# A Nanobody Against a Bacterial GAF Domain-Containing Protein

The target was a GAF domain-containing protein from Bacteria, and the sequence shown may be one domain of it.

Target sequence: MSIIDDFIGALELGQRSGAMTIEKTMDLILAKARRHTAAEAGSIFIVRPNADEPAELKACSLQNDRIQMNQETFSVPINKTSIAGYVAVTGEVVEVDDLYEISPNMPYSFNRSFDDRAGYRSKSMLAFPLKNYQGQVIGVVQLLNHINGVDELGTPTYEPFPFTFVDDMKSLISVLGAMVERTDLLFEIKKLRKEVEALRGIKA

Starting nanobody, numbered sequentially along the chain: EVKLVESGGGLVQPGGSLRLSCAASGSSISQYFLGWYRQTPGKQRDLVADISPGGTTKYGDSVKGRFTISRDNTKNTVYLQMNSLKPEDTAVYYCYGVVLNLAEYWGQGTQVTVSS

The predicted pose of the binder on its target:
Amino acid sequence: MSIIDDFIGALELGQRSGAMTIEKTMDLILAKARRHTAAEAGSIFIVRPNADEPAELKACSLQNDRIQMNQETFSVPINKTSIAGYVAVTGEVVEVDDLYEISPNMPYSFNRSFDDRAGYRSKSMLAFPLKNYQGQVIGVVQLLNHINGVDELGTPTYEPFPFTFVDDMKSLISVLGAMVERTDLLFEIKKLRKEVEALRGIKA
Amino acid sequence: EVKLVESGGGLVQPGGSLRLSCAASGSSISQYFLGWYRQTPGKQRDLVADISPGGTTKYGDSVKGRFTISRDNTKNTVYLQMNSLKPEDTAVYYCYGVVLNLAEYWGQGTQVTVSS
């Protein structure tokens, strides 16, 4: 039995045993990151191909303590019109003290349309690229609204994320990036095995 | 990415009814605020109706009580039922959708004409 077959079998066994799915693991990692940084909200997006169209960001985990999020996913284009798109294009970490006060000189912008409709105030943001071992961006993690206390009405007070949180999150972001990369690589290995078997006339 | 396509517009007499549909493709709309704006030539788009992901609705003052917005996430579609139509309702009606701080989409528009 080849080492590749053993590795693929171990992955399949983990899925069959009811072990945590990649999606549930993303949810737990995001919750841990939000707890450490006191972020009211956060999201994980993964870069995914889109048939005959450019790749997109697929929302794989969404959490918000103030607005209920459902589990159904969606995809958005990768471009600089959003912070997540900018991080995906550039691979840069982005920290914004107040999303409503972004300088017009910045290469990214913030669209208030959701906030206006939801009655929500997006203020501080910290966004990280997920990279594979070759340095390519394979996803984006966003943390939104760093809470530092409450006012007299019990409403959270939002402050900038201390930039030291970039270093604090390094290991967690690295683990998430490695997990996403592992899953992608295992999928490609399985796909290539099927192609080789087809060329050799080996069928299941 | 989501593509929005409106249908159901047309000519109708005052007092009549129309139902507009906006079909979304490319992604699920369940997390979207969805809605309708309308525009007459030379004017800015006005809010007609908006529906939250959770189903909370909001209406422009001139259409309250006459128009009803609804969504069917399983069909990836949003609807606008327009009753008791008036000539003032004549406009191009645009479907829109917005998801978080990430993306905003608009349809091509459908003409509604209310004329005797």
């Amino acid at each position: 039995m080849s080492i590749i077959d053993d590795f693929i079998g171990a992955l399949e066994l983990g899925q069959r045993s009811g072990a945590m799915t990649i999606e549930k693991t993303m949810d737990l990692i995001l919750a841990k990151a939000r707890r450490h940084t006191a972020a009211e909200a956060g999201s994980i997006f993964i870069v995914r191909p889109n048939a005959d169209e450019p790749a997109e960001l697929k929302a794989c985990s969404l959490q918000n303590d103030r607005i209920q999020m459902n589990q159904e996913t969606f995809s958005v284009p990768i471009n600089k019109t959003s912070i997540a798109g900018y991080v995906a294009v550039t691979g840069e970490v982005v920290e914004v003290d107040d999303l409503y006060e972004i300088s017009p000189n910045m290469p990214y912008s913030f669209n208030r349309s959701f906030d206006d409709r939801a009655g929500y105030r997006s203020k501080s943001m910290l966004a990280f690229p997920l990279k594979n071992y070759q340095g390519q961006v394979i996803g984006v993690v966003q943390l939104l609204n760093h809470i530092n206390g409450v006012d007299e009405l019990g409403t959270p007070t939002y402050e900038p994320f201390p930039f030291t949180f970039v270093d604090d999150m390094k290991s967690l972001i690295s683990v998430l990036g490695a997990m996403v990369e592992r899953t992608d690589l295992l999928f490609e290995i399985k796909k290539l095995r099927k192609e080789v078997e087809a060329l050799r006339g080996i069928k299941a | 990415e989501v593509k929005l396509v409106e249908s159901g517009g047309g000519l109708v007499q005052p007092g009549g009814s129309l139902r507009l549909s906006c079909a979304a493709s490319g992604s699920s709309i369940s997390q979207y605020f969805l809605g309708w704006y309308r525009q007459t030539p030379g004017k800015q788009r006005d809010l007609v109706a908006d529906i939250s992901p959770g189903g909370t609705t909001k209406y422009g003052d001139s259409v309250k009580g006459r128009f009803t917005i609804s969504r069917d996430n399983t069909k990836n579609t949003v609807y606008l039922q327009m009753n008791s139509l008036k000539p003032e309702d004549t406009a191009v009606y645009y479907c829109y959708g917005v998801v978080l701080n990430l993306a905003e989409y608009w349809g091509q528009g459908t003409q509604v004409t209310v004329s005797s």

Every structure and every verdict on binding below was computed from predicted models; nothing was measured in the laboratory.

## L100I

Our model suggested that L100I, a swap in CDR3, hindered recognition of the target. In the starting design, Leu100 packed against the target's Leu62, Met69, Phe74 and Phe114, a greasy group well matched to an oily side chain. Ile100 kept Phe74 and Phe114 and reached Phe45, but lost Leu62 and Met69. At the nanobody's first residue, Glu1 also lost its backbone pairing with target Ser75. Isoleucine is as oily as leucine but branches closer to the backbone, so the likely problem was fit rather than polarity. Leu100 was retained.

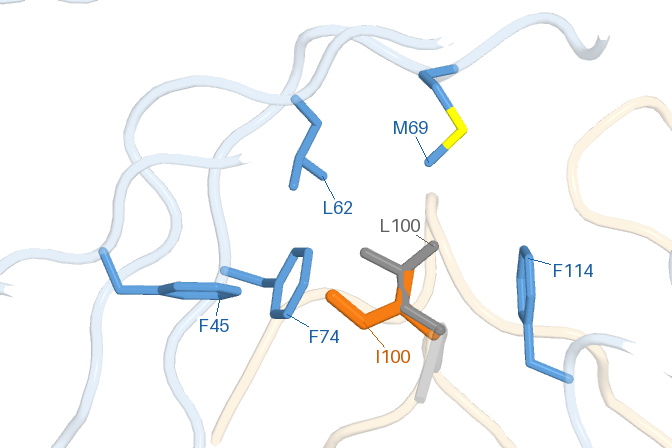
Close-up of L100I, with the old side chain in gray, the new one in orange, and target residues Phe45, Leu62, Met69, Phe74 and Phe114 in blue. In every panel, a dashed line is a polar contact in that particular model; the text counts only contacts that most of the models share.

## L102D/E104D

All told, the L102D/E104D variant was predicted to bind the target about as well as the working design. Both residues sit in CDR3. Leu102 had packed on the target's Phe45, Phe74 and Val76; Asp102 touched Val76 and Pro77 instead, and its backbone hydrogen-bonded to Asn111. Asp104 kept the hydrogen bonds that Glu104 had made to Asn111 and Ser113, as might be expected of a shorter side chain with the same charge. Neighboring Asn101 gained a hydrogen bond to Gln142, while Ser28 lost one to Glu72. These gains and losses may have offset one another. Neither swap was carried forward.

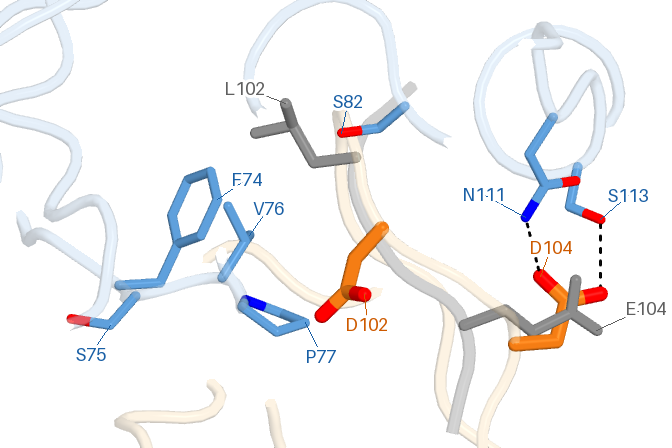
Close-up of L102D and E104D beside target residues Phe74, Ser75, Val76, Pro77, Ser82, Asn111 and Ser113.

## Q31N

Now, when it came to Q31N, predicted binding to the target got better. Gln31, in CDR1, had hydrogen-bonded to both the backbone and the side chain of the target's Asn70 while packing on Asn70 and Phe74. Asn31 kept that packing, and its side chain hydrogen-bonded to the backbone of both Asn70 and Glu72. Asparagine carries the same amide group on a shorter arm, which may suit this loop more closely. The gain came despite the loss of a hydrogen bond from Ser30 to Asn70 and of Leu100's packing on Phe74. Asn31 became part of the working design.

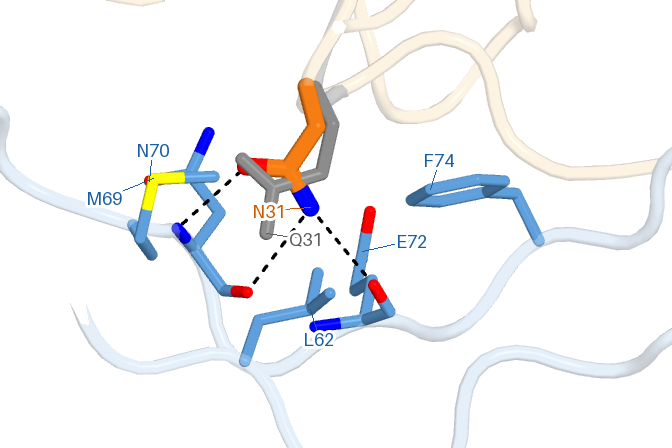
Close-up of Q31N beside target residues Leu62, Met69, Asn70, Glu72 and Phe74.

## V98A/V99W/N101G

Bearing the V98A/V99W/N101G substitutions, the binder was predicted to bind the target far less strongly. In the working design these CDR3 residues lay against separate parts of the target: Val98 on Ser113 and Phe114, Val99 on Phe74, and Asn101 on Phe110. The altered nanobody could not be placed reliably, so no new contacts can be described. The candidate combined a smaller side chain, a much bulkier one and the loss of a side chain altogether, and this probably upset the fit of the loop. Which swap did the most harm cannot be told. All three were dropped.

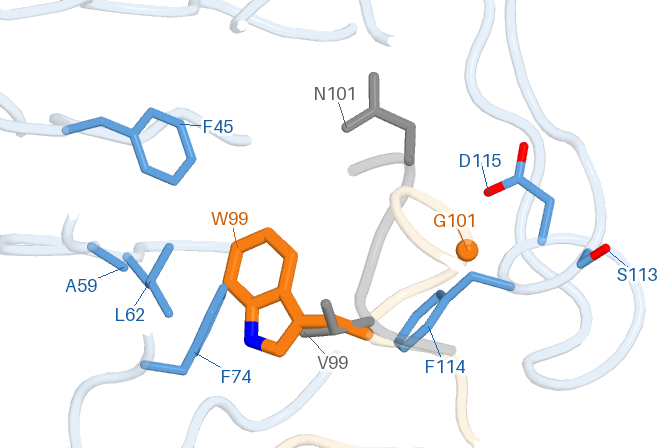
Close-up of V99W and N101G, laid onto the earlier design's pose, beside target residues Phe45, Ala59, Leu62, Phe74, Ser113, Phe114 and Asp115.

## Y96K

Our model suggested that Y96K severely hindered recognition of the target. Tyr96, in CDR3, had both hydrogen-bonded to and packed on Arg117, which lies on a target helix. Lys96 still packed there, but the hydrogen bond was gone and two positive charges now sat close together. Their repulsion is the likeliest reason for the loss. New packing by Asp50 on Arg117 and by Leu100 on Phe74 did not make up for it. Tyr96 stayed.

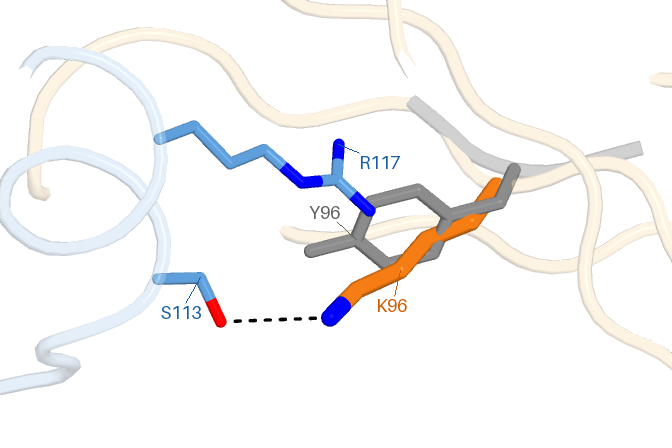
Close-up of Y96K beside target residues Ser113 and Arg117.

## N31R/V99Y

All told, the N31R/V99Y variant was predicted to bind the target far more weakly. Asn31 had hydrogen-bonded to the backbone of the target's Asn70 and Glu72 and packed on Asn70 and Phe74, while Val99 had also packed on Phe74. With both swaps in place, the model gave no dependable placement for the binder. Each new side chain is much larger than the one it replaced, and crowding around Phe74 is a reasonable suspicion. The two effects cannot be separated, and the working design was unchanged.

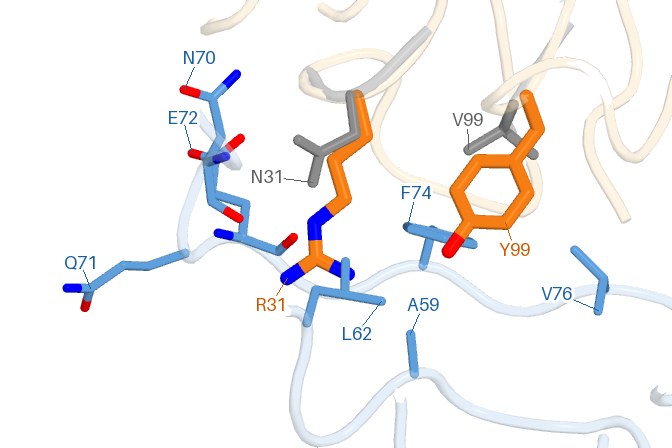
Close-up of N31R and V99Y, laid onto the earlier design's pose, beside target residues Ala59, Leu62, Asn70, Gln71, Glu72, Phe74 and Val76.

## S27M/Y96Q

Now, when it came to S27M/Y96Q, predicted binding to the target got much worse. Ser27, in CDR1, had packed on Phe74 and hydrogen-bonded to the backbone of Ser75; Met27 only grazed Ser75. In CDR3, Gln96 kept the hydrogen bond to the target's Arg117 but lost the packing Tyr96 had provided. Glu1 also let go of Glu56 and Ser75. Methionine's side chain cannot replace serine's hydrogen bond, which may have loosened this edge, though the share owed to each swap is unknown. Neither was kept.

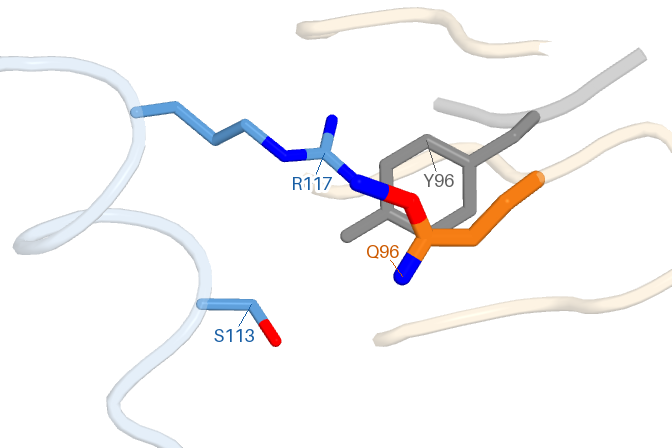
Close-up of Y96Q beside target residues Ser113 and Arg117.

## N101K/L102K/E104K

Bearing the N101K/L102K/E104K substitutions, the binder was predicted to bind the target far less strongly. Asn101 had packed on the target's Phe110, Leu102 on Phe45, Phe74 and Val76, and Glu104 had hydrogen-bonded to Asn111 and Ser113. The lysine-rich loop yielded no trustworthy pose. Three positive charges arrived together, one of them at a position that had faced oily residues, and the cost of burying charge there is a plausible cause. The candidate does not show which lysine mattered most. The original three residues remained.

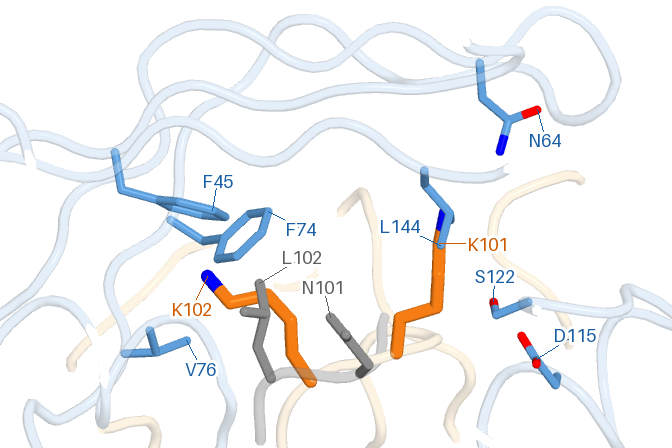
Close-up of N101K and L102K, laid onto the earlier design's pose, beside target residues Phe45, Asn64, Phe74, Val76, Asp115, Ser122 and Leu144.

## D50Y

Our model suggested that D50Y made little difference to recognition of the target. Asp50, in CDR2, had formed a salt bridge with the target's Arg117. Tyr50 gave up that pairing of opposite charges and packed on the same arginine instead. An aromatic ring can lie favorably against arginine, which may explain why the exchange came out nearly even. Leu100 also lost its packing on Met69. Asp50 was left in place.

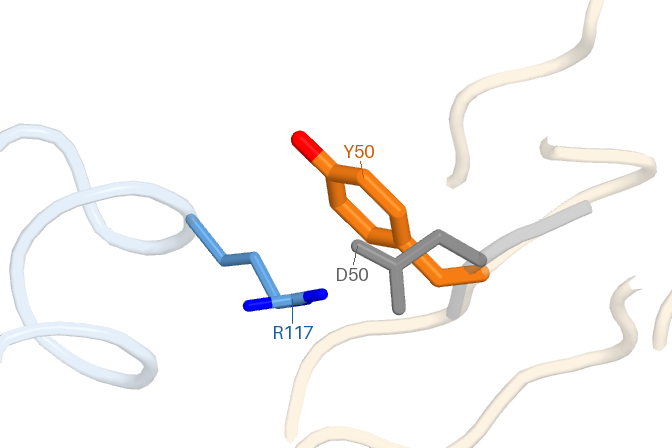
Close-up of D50Y beside target residue Arg117.

## L100I/L102F

All told, the L100I/L102F variant was predicted to bind the target more strongly. Ile100 kept Leu100's packing on Phe114 and exchanged Met69 for Tyr120. Phe102 held on to Leu102's contacts with Phe45, Val76 and Phe74 and extended to Ser82 and Ala84. Between them, Asn101 gained hydrogen bonds to Ser122 and Gln142. The larger aromatic side chain probably covered more of the target's oily surface. L100I alone had done worse in the earlier background, so its value beside Phe102 remains open. Both swaps entered the working design.

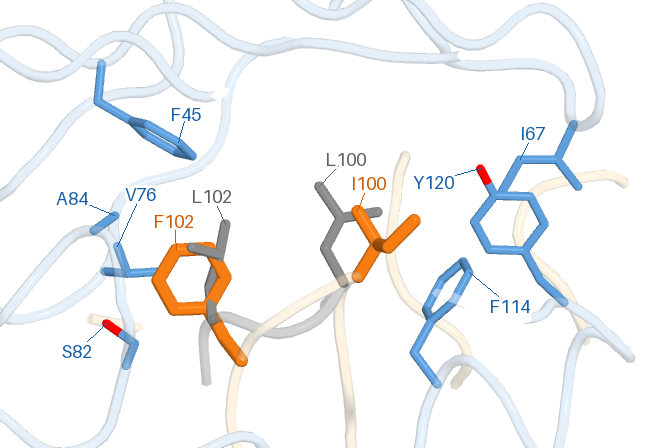
Close-up of L100I and L102F beside target residues Phe45, Ile67, Val76, Ser82, Ala84, Phe114 and Tyr120.

## I29V/L34I/Y96N

Now, when it came to I29V/L34I/Y96N, predicted binding to the target got better. In CDR1, residue 29 had no steady contact with the target before or after, and Ile34 merely brushed Arg117. In CDR3, Asn96 kept Tyr96's hydrogen bond to Arg117 without its packing. Val98 now packed on that arginine, while Tyr37 lost a hydrogen bond to it. The smaller Asn96 may have let Val98 come closer, but the contacts do not settle which swap helped. All three were carried forward.

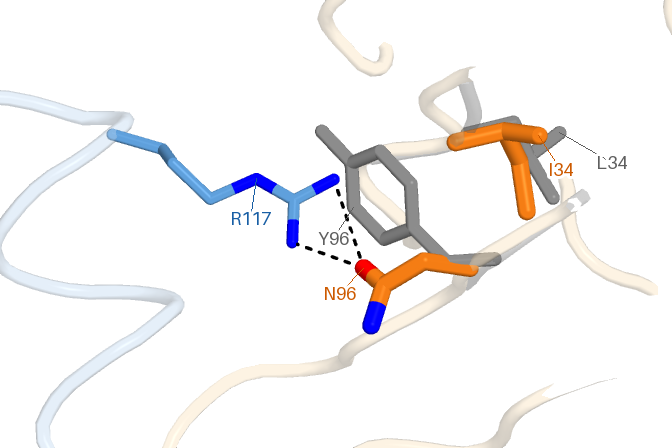
Close-up of Y96N and L34I beside target residue Arg117.

## S28H/F102P

Bearing the S28H/F102P substitutions, the binder was predicted to bind the target far less strongly. Ser28, in CDR1, had only grazed the target around Glu72, and His28 packed on that residue. The larger change was in CDR3, where Phe102 had covered Phe45, Val76, Ser82 and Ala84; Pro102 lost all four and packed on Asn111. Proline is smaller and stiffens the backbone, so it probably could not fill phenylalanine's place. Glu1 also lost its contacts with Glu56 and Pro77. Because the swaps came together, the blame cannot be assigned with certainty, and neither was adopted.

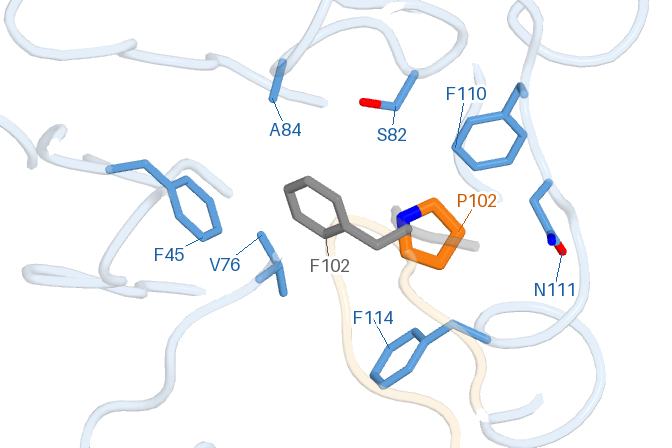
Close-up of F102P beside target residues Phe45, Val76, Ser82, Ala84, Phe110, Asn111 and Phe114.

## S28D/N101W/A103G

Our model suggested that S28D/N101W/A103G severely hindered recognition of the target. Asp28 placed a negative charge near the target's Glu72. Trp101 packed widely, on Ser43, Phe110, Met125, Gln142 and Leu144, but gave up Asn101's hydrogen bonds to Ser122 and Gln142. Gly103, like Ala103, made only slight contact. Repulsion at Glu72 and the lost hydrogen bonds are both credible causes, and the candidate does not separate them. The working design stood.

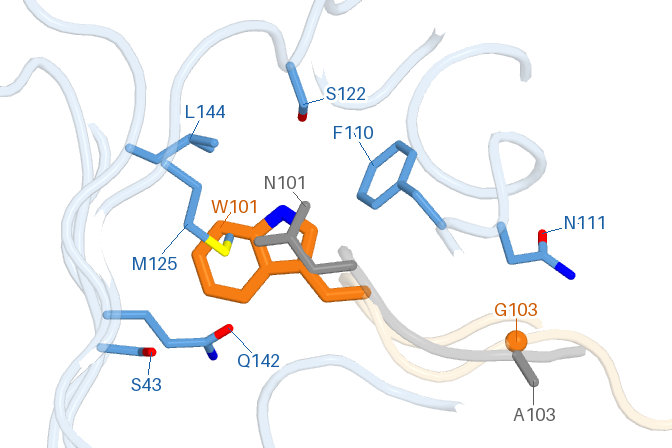
Close-up of N101W and A103G beside target residues Ser43, Phe110, Asn111, Ser122, Met125, Gln142 and Leu144.

## F33W

All told, the F33W variant was predicted to bind the target far more weakly. Phe33, in CDR1, had packed on Phe114, Arg117 and Ala118 of a target helix. Trp33 touched the same three and even added a hydrogen bond to the backbone of Arg117. Elsewhere, Ile100 lost Tyr120 and Asn101 lost its hydrogen bond to Ser122. Tryptophan's greater bulk may have shifted the neighboring loop, but the contacts alone do not explain so large a drop. Phe33 was kept.

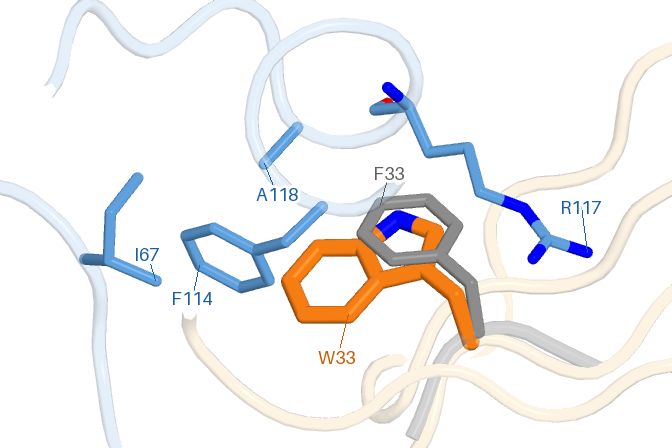
Close-up of F33W beside target residues Ile67, Phe114, Arg117 and Ala118.

## N31Y/F102T/E104S

Now, when it came to N31Y/F102T/E104S, predicted binding to the target got much worse. Asn31 had hydrogen-bonded to the backbone of Asn70 and Glu72, Phe102 had packed on Phe45, Val76, Ser82 and Ala84, and Glu104 had packed on Ser113. The model could not settle the altered binder on the target. Threonine is far smaller than phenylalanine and partly polar, so lost oily cover is one likely factor among three changes. None was retained.

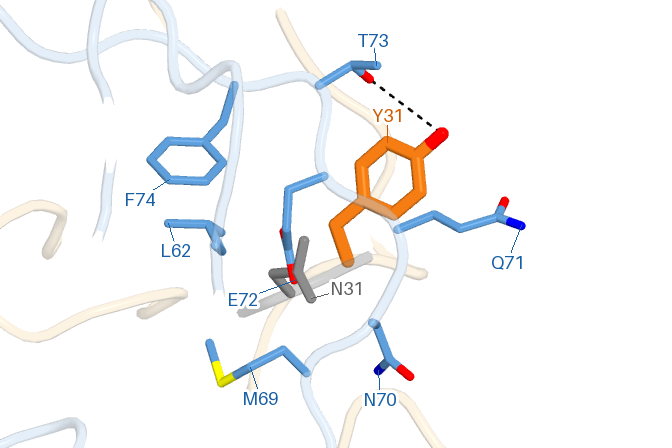
Close-up of N31Y beside target residues Leu62, Met69, Asn70, Gln71, Glu72, Thr73 and Phe74.

## S28R

Bearing the S28R substitution, the binder was predicted to bind the target with nearly unchanged strength. Where Ser28 had only grazed Glu72, Thr73 and Phe74, Arg28 packed on Glu72 and formed a salt bridge with it. The opposite charges suit each other, but Ser30 lost its own packing on Glu72, which may have canceled the benefit. Ser28 remained.

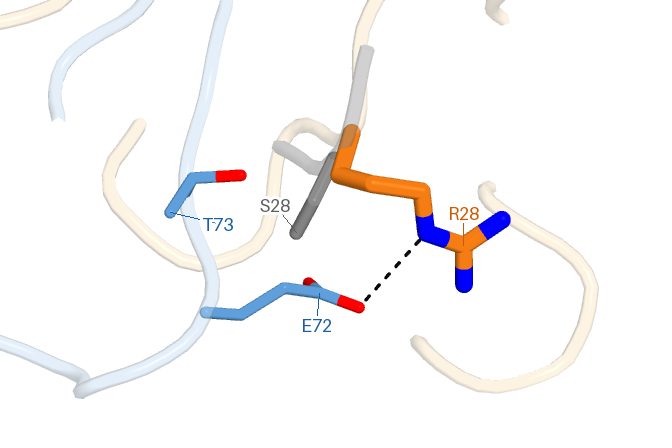
Close-up of S28R beside target residues Glu72 and Thr73.

## N101S

Our model suggested that N101S severely hindered recognition of the target. Asn101 had packed on Phe110 and Met125 and hydrogen-bonded to Ser122 and Gln142. Ser101 kept only faint contact with Ser82 and Phe110, and Ile100 lost Tyr120. Serine is polar too, but it is shorter and lacks the amide, so it probably could not reach the same partners. Asn101 was kept.

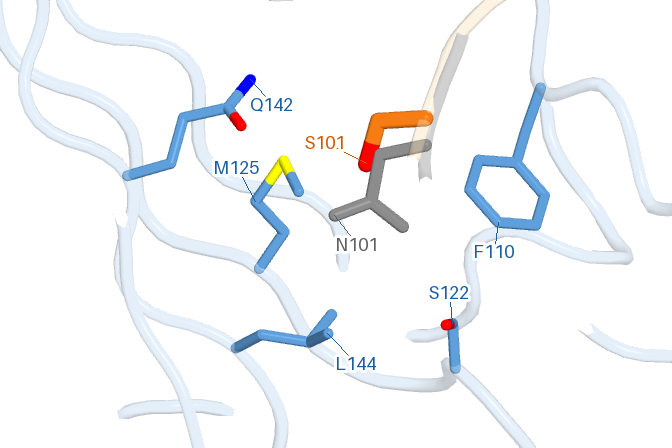
Close-up of N101S beside target residues Phe110, Ser122, Met125, Gln142 and Leu144.

## The Final Design

The best design overall was the one carrying Q31N, L100I, L102F, I29V, L34I and Y96N. It was predicted to bind the target far more strongly than the starting nanobody.

Final nanobody sequence: EVKLVESGGGLVQPGGSLRLSCAASGSSVSNYFIGWYRQTPGKQRDLVADISPGGTTKYGDSVKGRFTISRDNTKNTVYLQMNSLKPEDTAVYYCNGVVINFAEYWGQGTQVTVSS

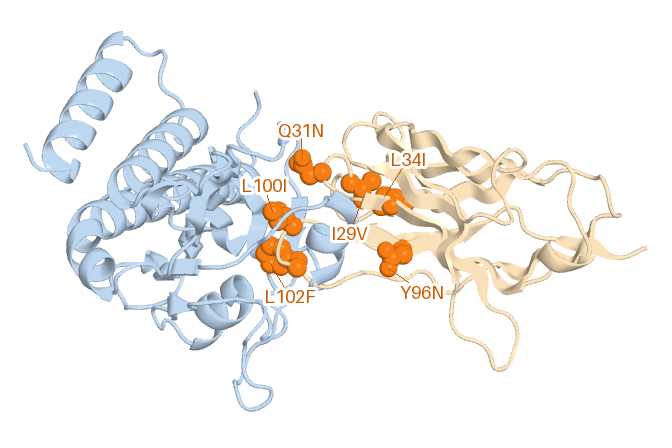
The whole final complex, with the target in pale blue, the binder in pale orange, and the side chains that differ from the start shown as orange spheres.

## What This Target Wants from a Binder

The predictions favor a CDR3 that pairs oily cover with one well-placed amide. Position 102 faces Phe45, Val76 and Ala84 and did best with a large aromatic side chain, though Phe102 arrived together with Ile100; lysine, proline and threonine there all appeared in much weaker combinations. Position 101 wants asparagine, which reaches Ser122 and Gln142. Serine alone cost a great deal, and glycine, lysine and tryptophan fared badly in company.

In CDR1, position 31 favors asparagine, a compact amide that bonds to the backbone of Asn70 and Glu72; the larger arginine and tyrosine appeared only in failing combinations. Position 33 favors phenylalanine over tryptophan against Phe114 and Arg117. Position 28 is more forgiving: arginine changed little, while aspartate beside Glu72 is a doubtful choice.

Around the target's Arg117, the predictions favor a neutral hydrogen-bonding residue at position 96 and warn against lysine. Position 50 accepted either aspartate or tyrosine. The valines at 98 and 99 are best left alone until they are tested singly, since they were changed only alongside other residues.